Researcher: What is the target, and where does the binder sit?

Modeller: It is the growth inhibitor PemK from Hyphomicrobiales, possibly a single domain of it. The site consists mostly of strands and loops, mixing hydrophobic patches with charged side chains.

Researcher: The target sequence is: MKRGDVVIVAAQGEHGKPRPALVVQNDLIDDVDTTLVCLITTSTEISAAFRLAVAPNASNGLVDHSHVMLDKTTMVLRRKCRAVVGRLSDAQMADVDLRLAFVLGLGG

The starting nanobody is: QVQLVESGGGLVQPGGSLRLSCAASGFTFSDHGMNWVRQPPGKGLEWVSGIWRNGNIKTYADSVEGRFTIIRDNDKKMVYLQMTSLKTEDTAVYYCAREPGGDLSEFIPGSGVEGQGTQVTVSS

The predicted pose of the binder on its target:
Amino acid sequence: MKRGDVVIVAAQGEHGKPRPALVVQNDLIDDVDTTLVCLITTSTEISAAFRLAVAPNASNGLVDHSHVMLDKTTMVLRRKCRAVVGRLSDAQMADVDLRLAFVLGLGG
Amino acid sequence: QVQLVESGGGLVQPGGSLRLSCAASGFTFSDHGMNWVRQPPGKGLEWVSGIWRNGNIKTYADSVEGRFTIIRDNDKKMVYLQMTSLKTEDTAVYYCAREPGGDLSEFIPGSGVEGQGTQVTVSS
């Protein structure tokens, strides 16, 4: 499991229902039992500039048009990542990097 | 009109097995992920299992993993829950629920539930 993977995570909390998410933690941080993910939603919602639209394909493993919620980064246990279903392209991850930097106030 | 009709519940002893069925109509079944949710006596709804629209990803609550199997048949517009090694804690009304999309989204109790449910009672 590495940065850019699309995973199925069992979100901690009252429901325990797994859902798709994007791994965004730096791969150099590998001596911890947690990772950082951005949740993925199938969206009819109003587009936010910091949510990355992702069309489904065989490479990313998604089955619907989705949005990566870069404003909703959360910590999960690595053992709660149930499956790697695919990954985003390098071009998409470059866009993720720019949007995360903006959301986190980096570089400005 | 969206309809979900659950069946297959009953009274069973601990360690027993049941297979629940959910017949779907009124929507394009193969475009939607499907869930089983349950309501134990005196409690709110809890999520049990889910399956993506193409069947490639099946997920289970920790409490039922290894004992329950979710199955879908897109041609027959059916979803099933094969339950084995049943425990008294599995006693509940079981509902199937439709996802708004083809994968699994945030659980919202009652969302996508359309049917009357089927009662499963596990008792000695």

What holds them together?

Modeller: All structures and binding changes here are computed, not measured. Numbering runs sequentially along each chain, without an antibody scheme. Binder Trp47, Trp52 and Ile57 together cover target Ile8, Pro18, Val63 and Val85. Binder Asp62, Glu65 and Glu99 form salt bridges involving target Lys80, Arg82 and Lys17. Each variant is built on and compared with the best design so far, the template.

Researcher: Does T59I+G102N make this binder stickier to the target?

Modeller: No, it is predicted to be far less sticky. In the template, Thr59 rests on target Pro18, and the Gly102 backbone hydrogen-bonds to target Asp64. The variant has no reliable pose, so contacts cannot explain the loss.

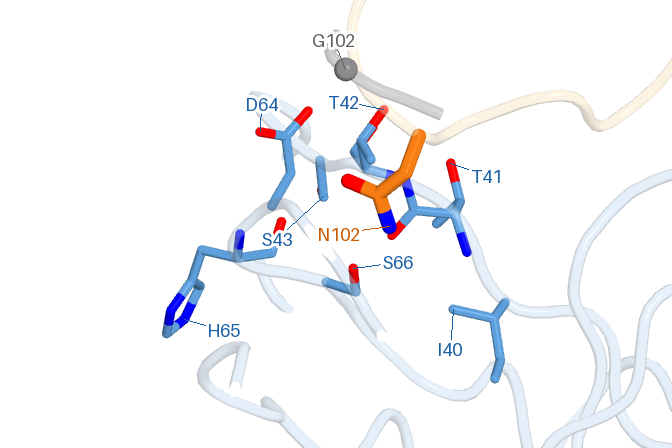
G102N is overlaid on the template's pose near target Thr42 and Asp64, with the old side chain gray, the new orange and target residues blue. Only one of the repeated predictions is pictured each time, with dashes for its possible hydrogen bonds; some don't hold up in repeat predictions, and the text doesn't count them.

Researcher: Is my colleague right that R53I+F107Y binds more poorly than the template?

Modeller: Yes, far more poorly in the prediction. Binder Arg53 originally touches target Val63 and hydrogen-bonds to its backbone, while binder Phe107 lies against target His15 and Lys17. An isoleucine side chain cannot hydrogen-bond, but with the variant's placement uncertain, the cause stays open.

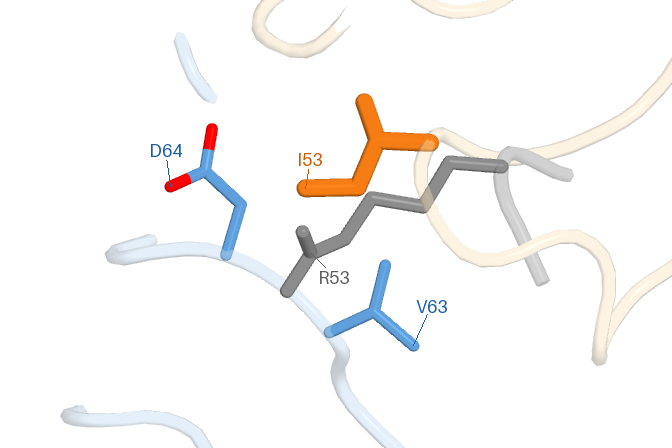
R53I is shown with target Val63 and Asp64.

Researcher: Tell me whether I57T+L104F leaves binding better or worse.

Modeller: Worse, as modelled. The template's Ile57 meets target Val85, and its Leu104 meets target Lys17. Threonine offers valine less hydrophobic surface, though no dependable pose emerges to support that explanation.

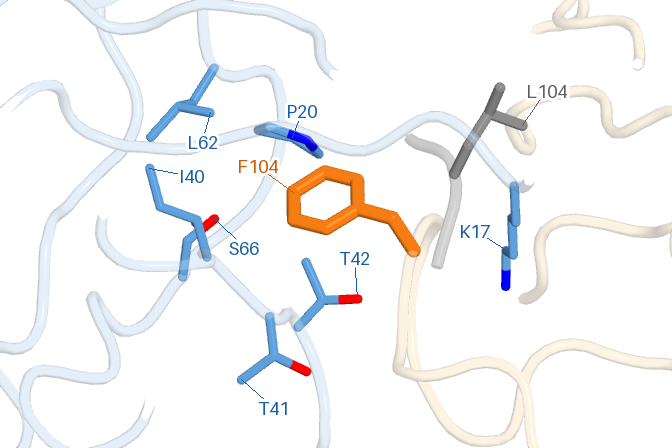
L104F is shown with target Lys17, Pro20 and Ile40.

Researcher: Does W52Y+L104I make it stickier?

Modeller: No, it is expected to be much less sticky, so the starting design remains the template. Binder Trp52 spans target Ile8 and Val63, which a smaller ring might cover less well. Isoleucine also reshapes the side chain facing target Lys17. The new contacts are unresolved.

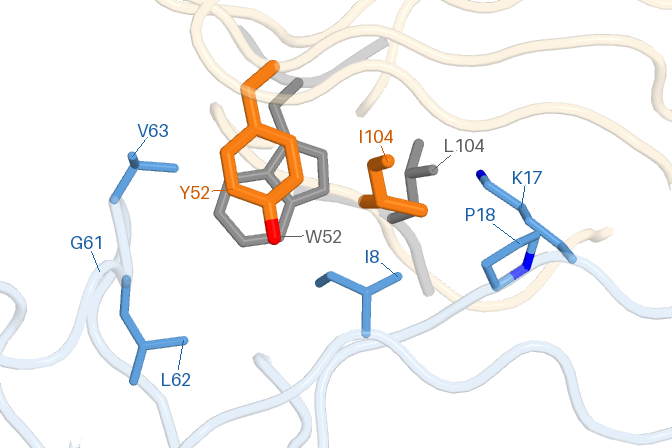
W52Y+L104I is shown with target Ile8, Lys17 and Val63.

Researcher: My colleague thinks D103G+L104F binds more poorly. What is your opinion?

Modeller: It is predicted to bind more strongly, and becomes the template. Binder Asp103 puts a negative charge beside target Asp64, whereas Gly103 hydrogen-bonds to it through the backbone. Binder Phe104 keeps leucine's contact with target Lys17 and adds target Ile8. Elsewhere, binder Trp52 gains target Val85, while binder Arg53 loses its hold on target Val63. Reduced repulsion and broader packing may both contribute.

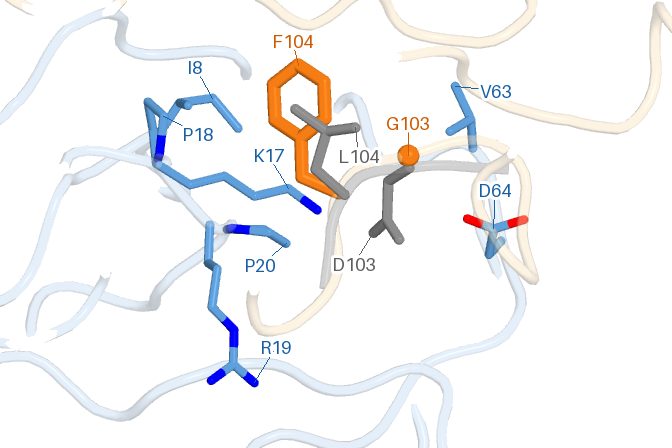
D103G+L104F is shown with target Ile8, Lys17 and Asp64.

Researcher: Tell me whether F104I+F107E binds better or worse than that template.

Modeller: Neither; predicted binding is about equal, and the template stays. Binder Ile104 keeps target Lys17 but loses Ile8. Binder Glu107 trades ring packing against target His15 and Lys17 for a backbone hydrogen bond to that lysine. Binder Glu106 gains a hydrogen bond to target Thr41, so gains may offset losses.

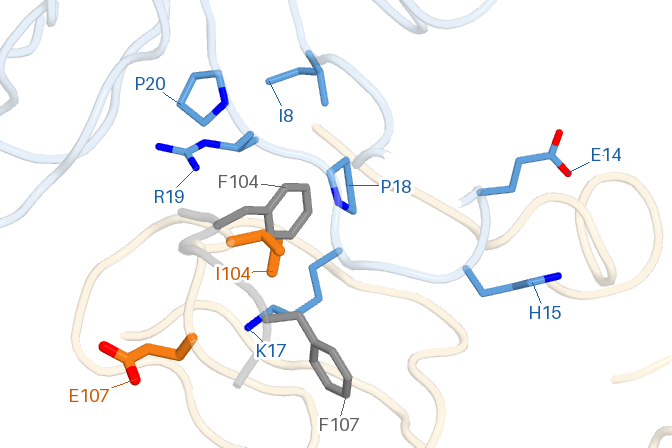
F104I+F107E is shown with target Ile8, His15 and Lys17.

Researcher: Does N35Y+S105M make the binder stickier?

Modeller: No, far less sticky by computation. The template's Asn35 only grazes target Lys17, while its Ser105 backbone hydrogen-bonds to that residue. Both replacements add bulk and might crowd the lysine, but the variant cannot be placed with confidence.

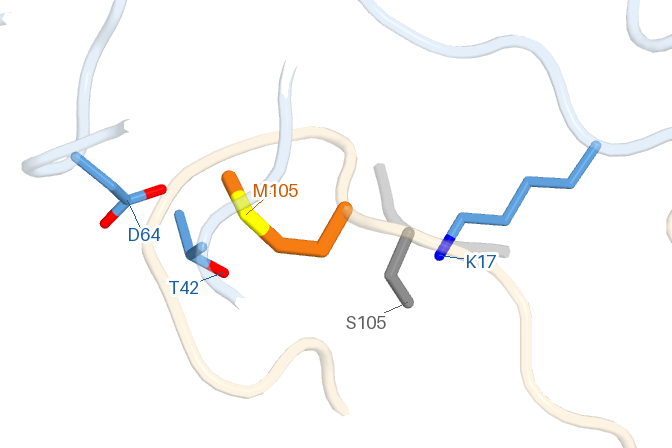
S105M is shown with target Lys17, Thr42 and Asp64.

Researcher: Is it true, as my colleague thinks, that W52Y+G103K binds more poorly?

Modeller: Yes, the predicted loss is large. It shrinks the binder ring covering target Ile8, Val63 and Val85, and replaces the glycine bonded to target Asp64. Lysine might seem a natural partner for aspartate, yet no trustworthy pose results, and either replacement could be responsible.

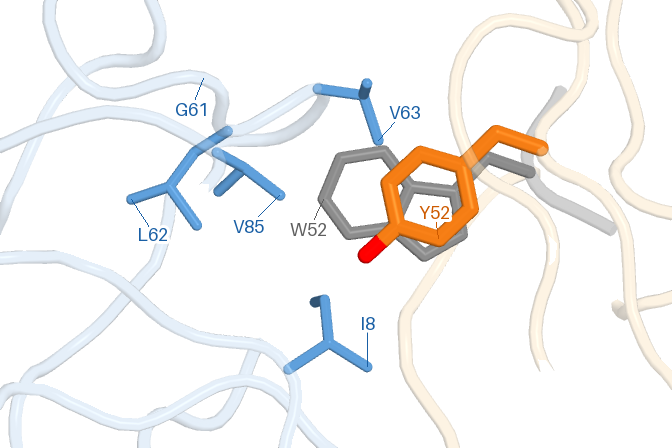
W52Y is shown with target Ile8, Val63 and Val85.

Researcher: Tell me whether G102Y+G103K leaves binding better or worse.

Modeller: Far worse, in the model. Both template glycines make backbone hydrogen bonds to target Asp64, and the variant's contacts are uncertain. Glycine allows backbone angles that other residues disfavor, so this pair may distort the loop.

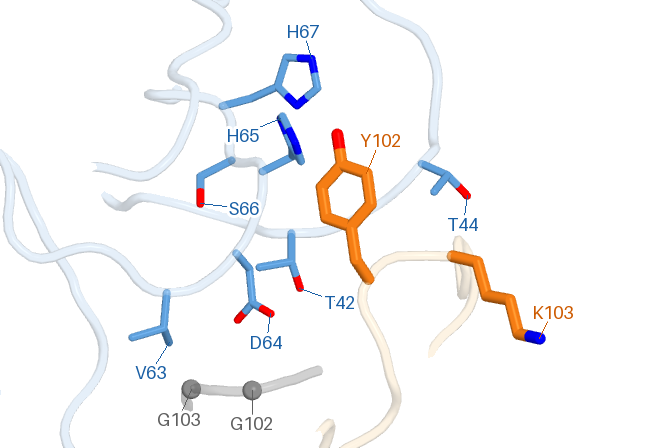
G102Y+G103K is overlaid on the template's pose near target Val63 and Asp64.

Researcher: Does R53Y+T59I make it stickier?

Modeller: Yes, it is predicted to be stickier, and both replacements carry forward. Binder Tyr53 lies against target Val63, which arginine only brushes in the template. Binder Ile59 keeps threonine's contact with target Pro18 and adds target Arg82. The added nonpolar surface plausibly outweighs two lost contacts, binder Trp52 with target Ile8 and binder Ile57 with target Val85. T59I also appears in an earlier losing pair, so a pair's result need not describe each member.

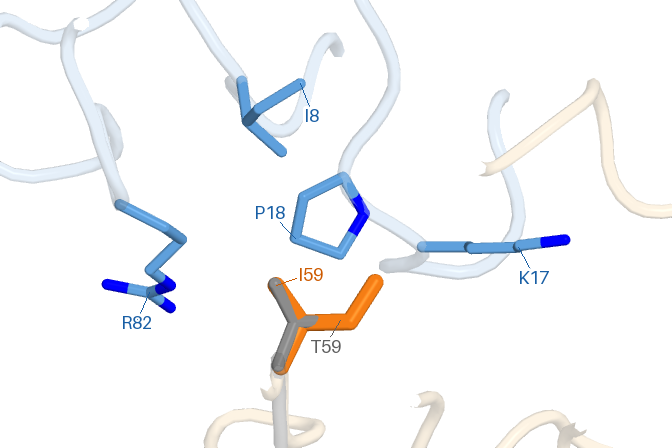
T59I is shown with target Pro18 and Arg82.

Researcher: My colleague expects F104I+E106R to bind more poorly. Do you agree?

Modeller: Yes, computed binding is much weaker. Binder position 104 shifts from target Ile8 to Lys17. Binder Glu106 forms a salt bridge with target Arg19, whereas Arg106 lies against it with a like charge. Since F104I appears earlier in a neutral pair, the charge reversal is the likelier cause, though it is not isolated.

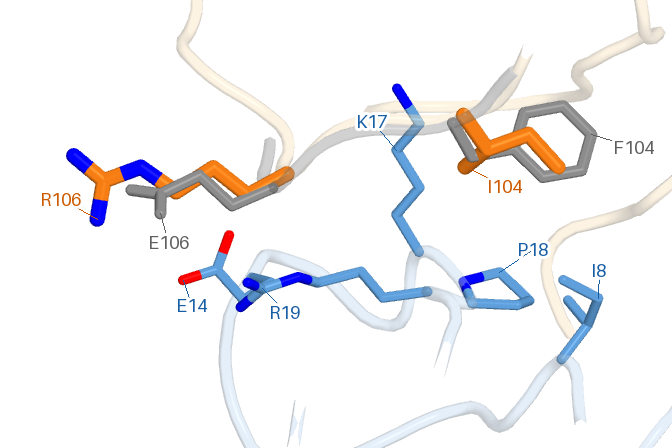
F104I+E106R is shown with target Ile8, Lys17 and Arg19.

Researcher: Tell me whether G102K+F107A binds better or worse.

Modeller: Better, by prediction, and it becomes the template. Binder Lys102 retains the backbone bond to target Asp64 and adds packing against target Val63, probably through its long aliphatic stem. Binder Ala107 gives up ring contacts with target His15 and Lys17 for a backbone bond to the latter. The binder's Tyr60 backbone also bonds to target Arg82, its Phe104 reaches target Pro18, and its Glu106 rests against target Arg19, suggesting a distributed gain.

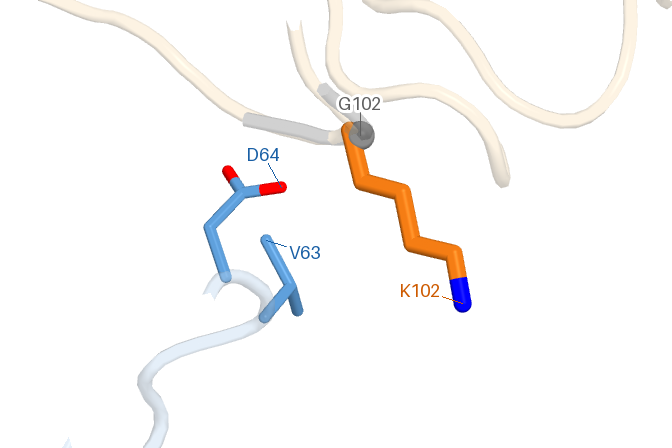
G102K is shown with target Val63 and Asp64.

Researcher: Does Y53E+G103S make this binder stickier?

Modeller: No, it is modelled as far less sticky, without a settled pose. Glutamate replaces the binder ring on hydrophobic target Val63 with a charge, and serine may restrict the backbone that bonds to target Asp64. Either could hurt.

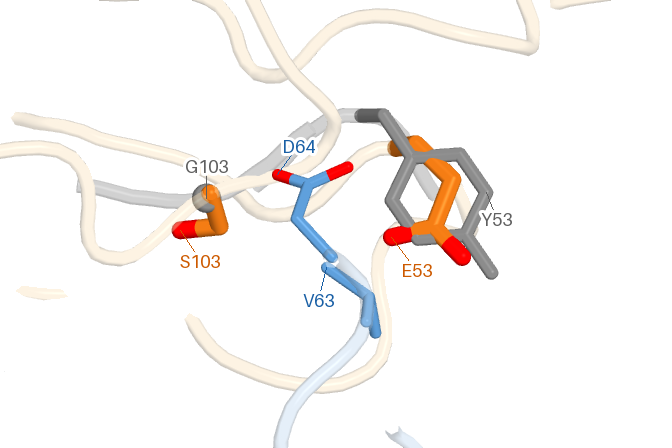
Y53E+G103S is shown with target Val63 and Asp64.

Researcher: Is my colleague right that W52Y+I59T weakens binding?

Modeller: Yes, predicted binding is weaker. Binder Tyr52 keeps target Val63 but lacks tryptophan's contact with target Val85. Binder Thr59 touches target Pro18 and Arg82 just as isoleucine does, although the binder's Tyr60 loses its bond to that arginine. Reduced coverage by the smaller ring would fit every variant containing W52Y, but it never appears alone.

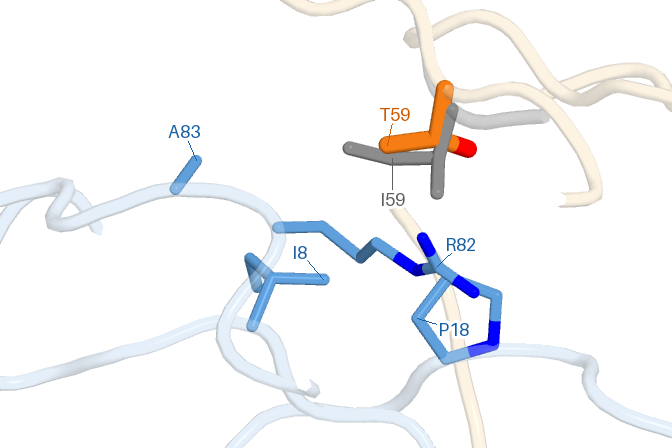
I59T is shown with target Pro18 and Arg82.

Researcher: Tell me whether K102R+P109D leaves binding better or worse.

Modeller: Worse, as computed. Binder Arg102 preserves lysine's contacts with target Val63 and Asp64. Binder Pro109 sits against target His15 and Lys17, whereas Asp109 merely skims target Glu14, another acid. Losing the proline looks the more probable cause, even though binder Leu45 and Trp47 gain packing against that histidine.

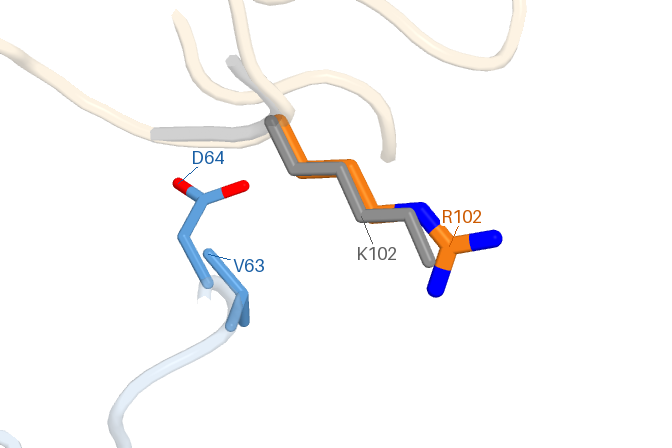
K102R is shown with target Val63 and Asp64.

Researcher: Does Y53E+P109L make it stickier?

Modeller: No, much less sticky in the prediction. Binder Glu53 finds no stable partner where tyrosine meets target Val63. Binder Leu109 keeps target Lys17 but loses His15. Binder Trp52 also leaves target Val63, and binder Lys102 loses its bond to target Asp64, suggesting that the grip on this target loop loosens.

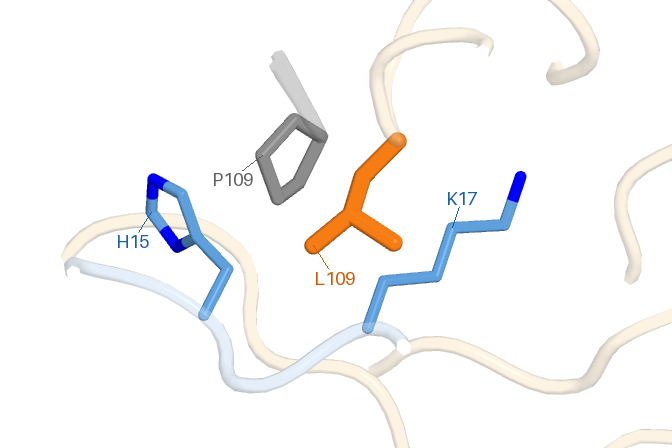
P109L is shown with target His15 and Lys17.

Researcher: My colleague suspects F104Y+S105L binds more poorly. Is that so?

Modeller: Yes, far more poorly, as modelled. Binder Tyr104 hardly reaches target Ile8 and Pro18, where phenylalanine packs, perhaps because its hydroxyl suits that nonpolar patch badly. Binder Leu105 touches target Thr42 but loses serine's backbone bond to target Lys17. Binder Ala107 and Pro109 release that lysine too, so the loop may shift.

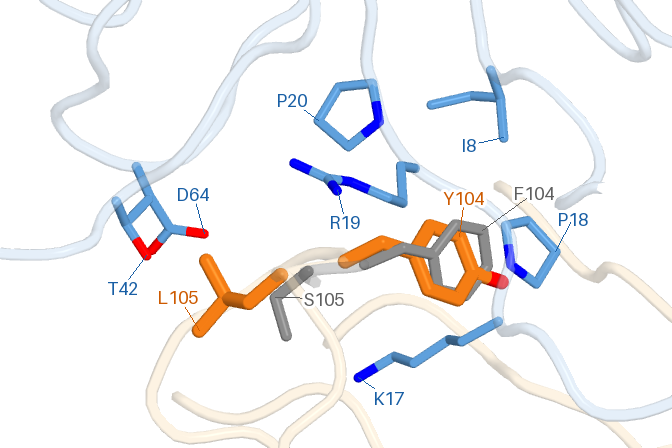
F104Y+S105L is shown with target Ile8, Lys17, Pro18 and Thr42.

Researcher: Tell me whether N35D+G103H binds better or worse.

Modeller: Far worse, by prediction. Binder Asn35 makes only glancing contact with target Lys17, and binder Gly103 bonds to target Asp64. Aspartate could attract the lysine, while histidine could crowd the loop, but no reliable pose is available to explain the result.

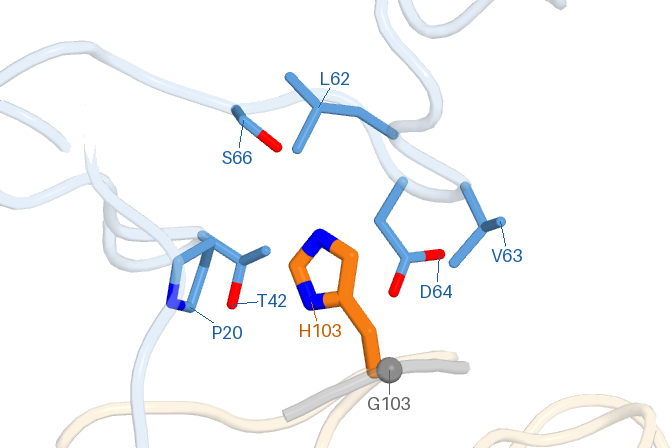
G103H is shown with target Thr42, Val63 and Asp64.

Researcher: Which design is best overall?

Modeller: The one carrying R53Y+T59I+G102K+D103G+L104F+F107A. It is predicted to bind far better than the start, with a confidently modelled interface.

Its sequence is: QVQLVESGGGLVQPGGSLRLSCAASGFTFSDHGMNWVRQPPGKGLEWVSGIWYNGNIKIYADSVEGRFTIIRDNDKKMVYLQMTSLKTEDTAVYYCAREPGKGFSEAIPGSGVEGQGTQVTVSS

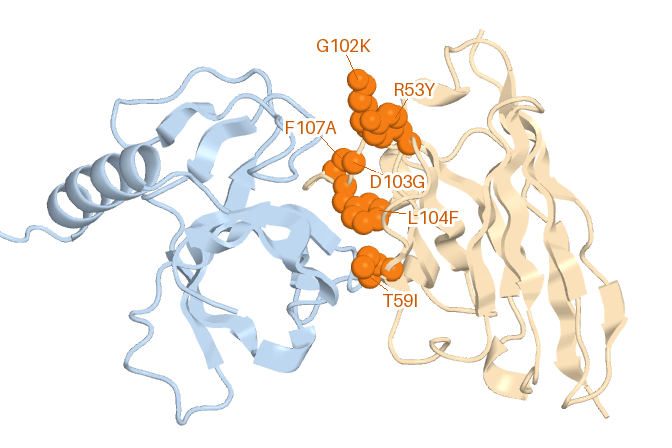
The whole final complex shows the target in pale blue and the binder in pale orange, with side chains that differ from the start as orange spheres.

Researcher: What does this target want from a binder?

Modeller: The predictions favor hydrophobic cover over target Ile8, Pro18, Val63 and Val85, supplied by the binder's aromatic Trp47, Trp52, Tyr53 and Phe104 and aliphatic Ile57 and Ile59. They also favor a binder loop that offers backbone hydrogen bonds: Lys102 and Gly103 to target Asp64, and small Ser105 and Ala107 to target Lys17, with binder Pro109 packed alongside. Acids at binder positions 62, 65, 99 and 106 complement the target's lysines and arginines.

On the binder, the predictions disfavor a smaller ring at 52, glutamate at 53, alternatives to glycine at 103, bulk at 105, positive charge at 106 and loss of proline at 109. Every replacement comes in a pair, so each of these preferences remains an inference.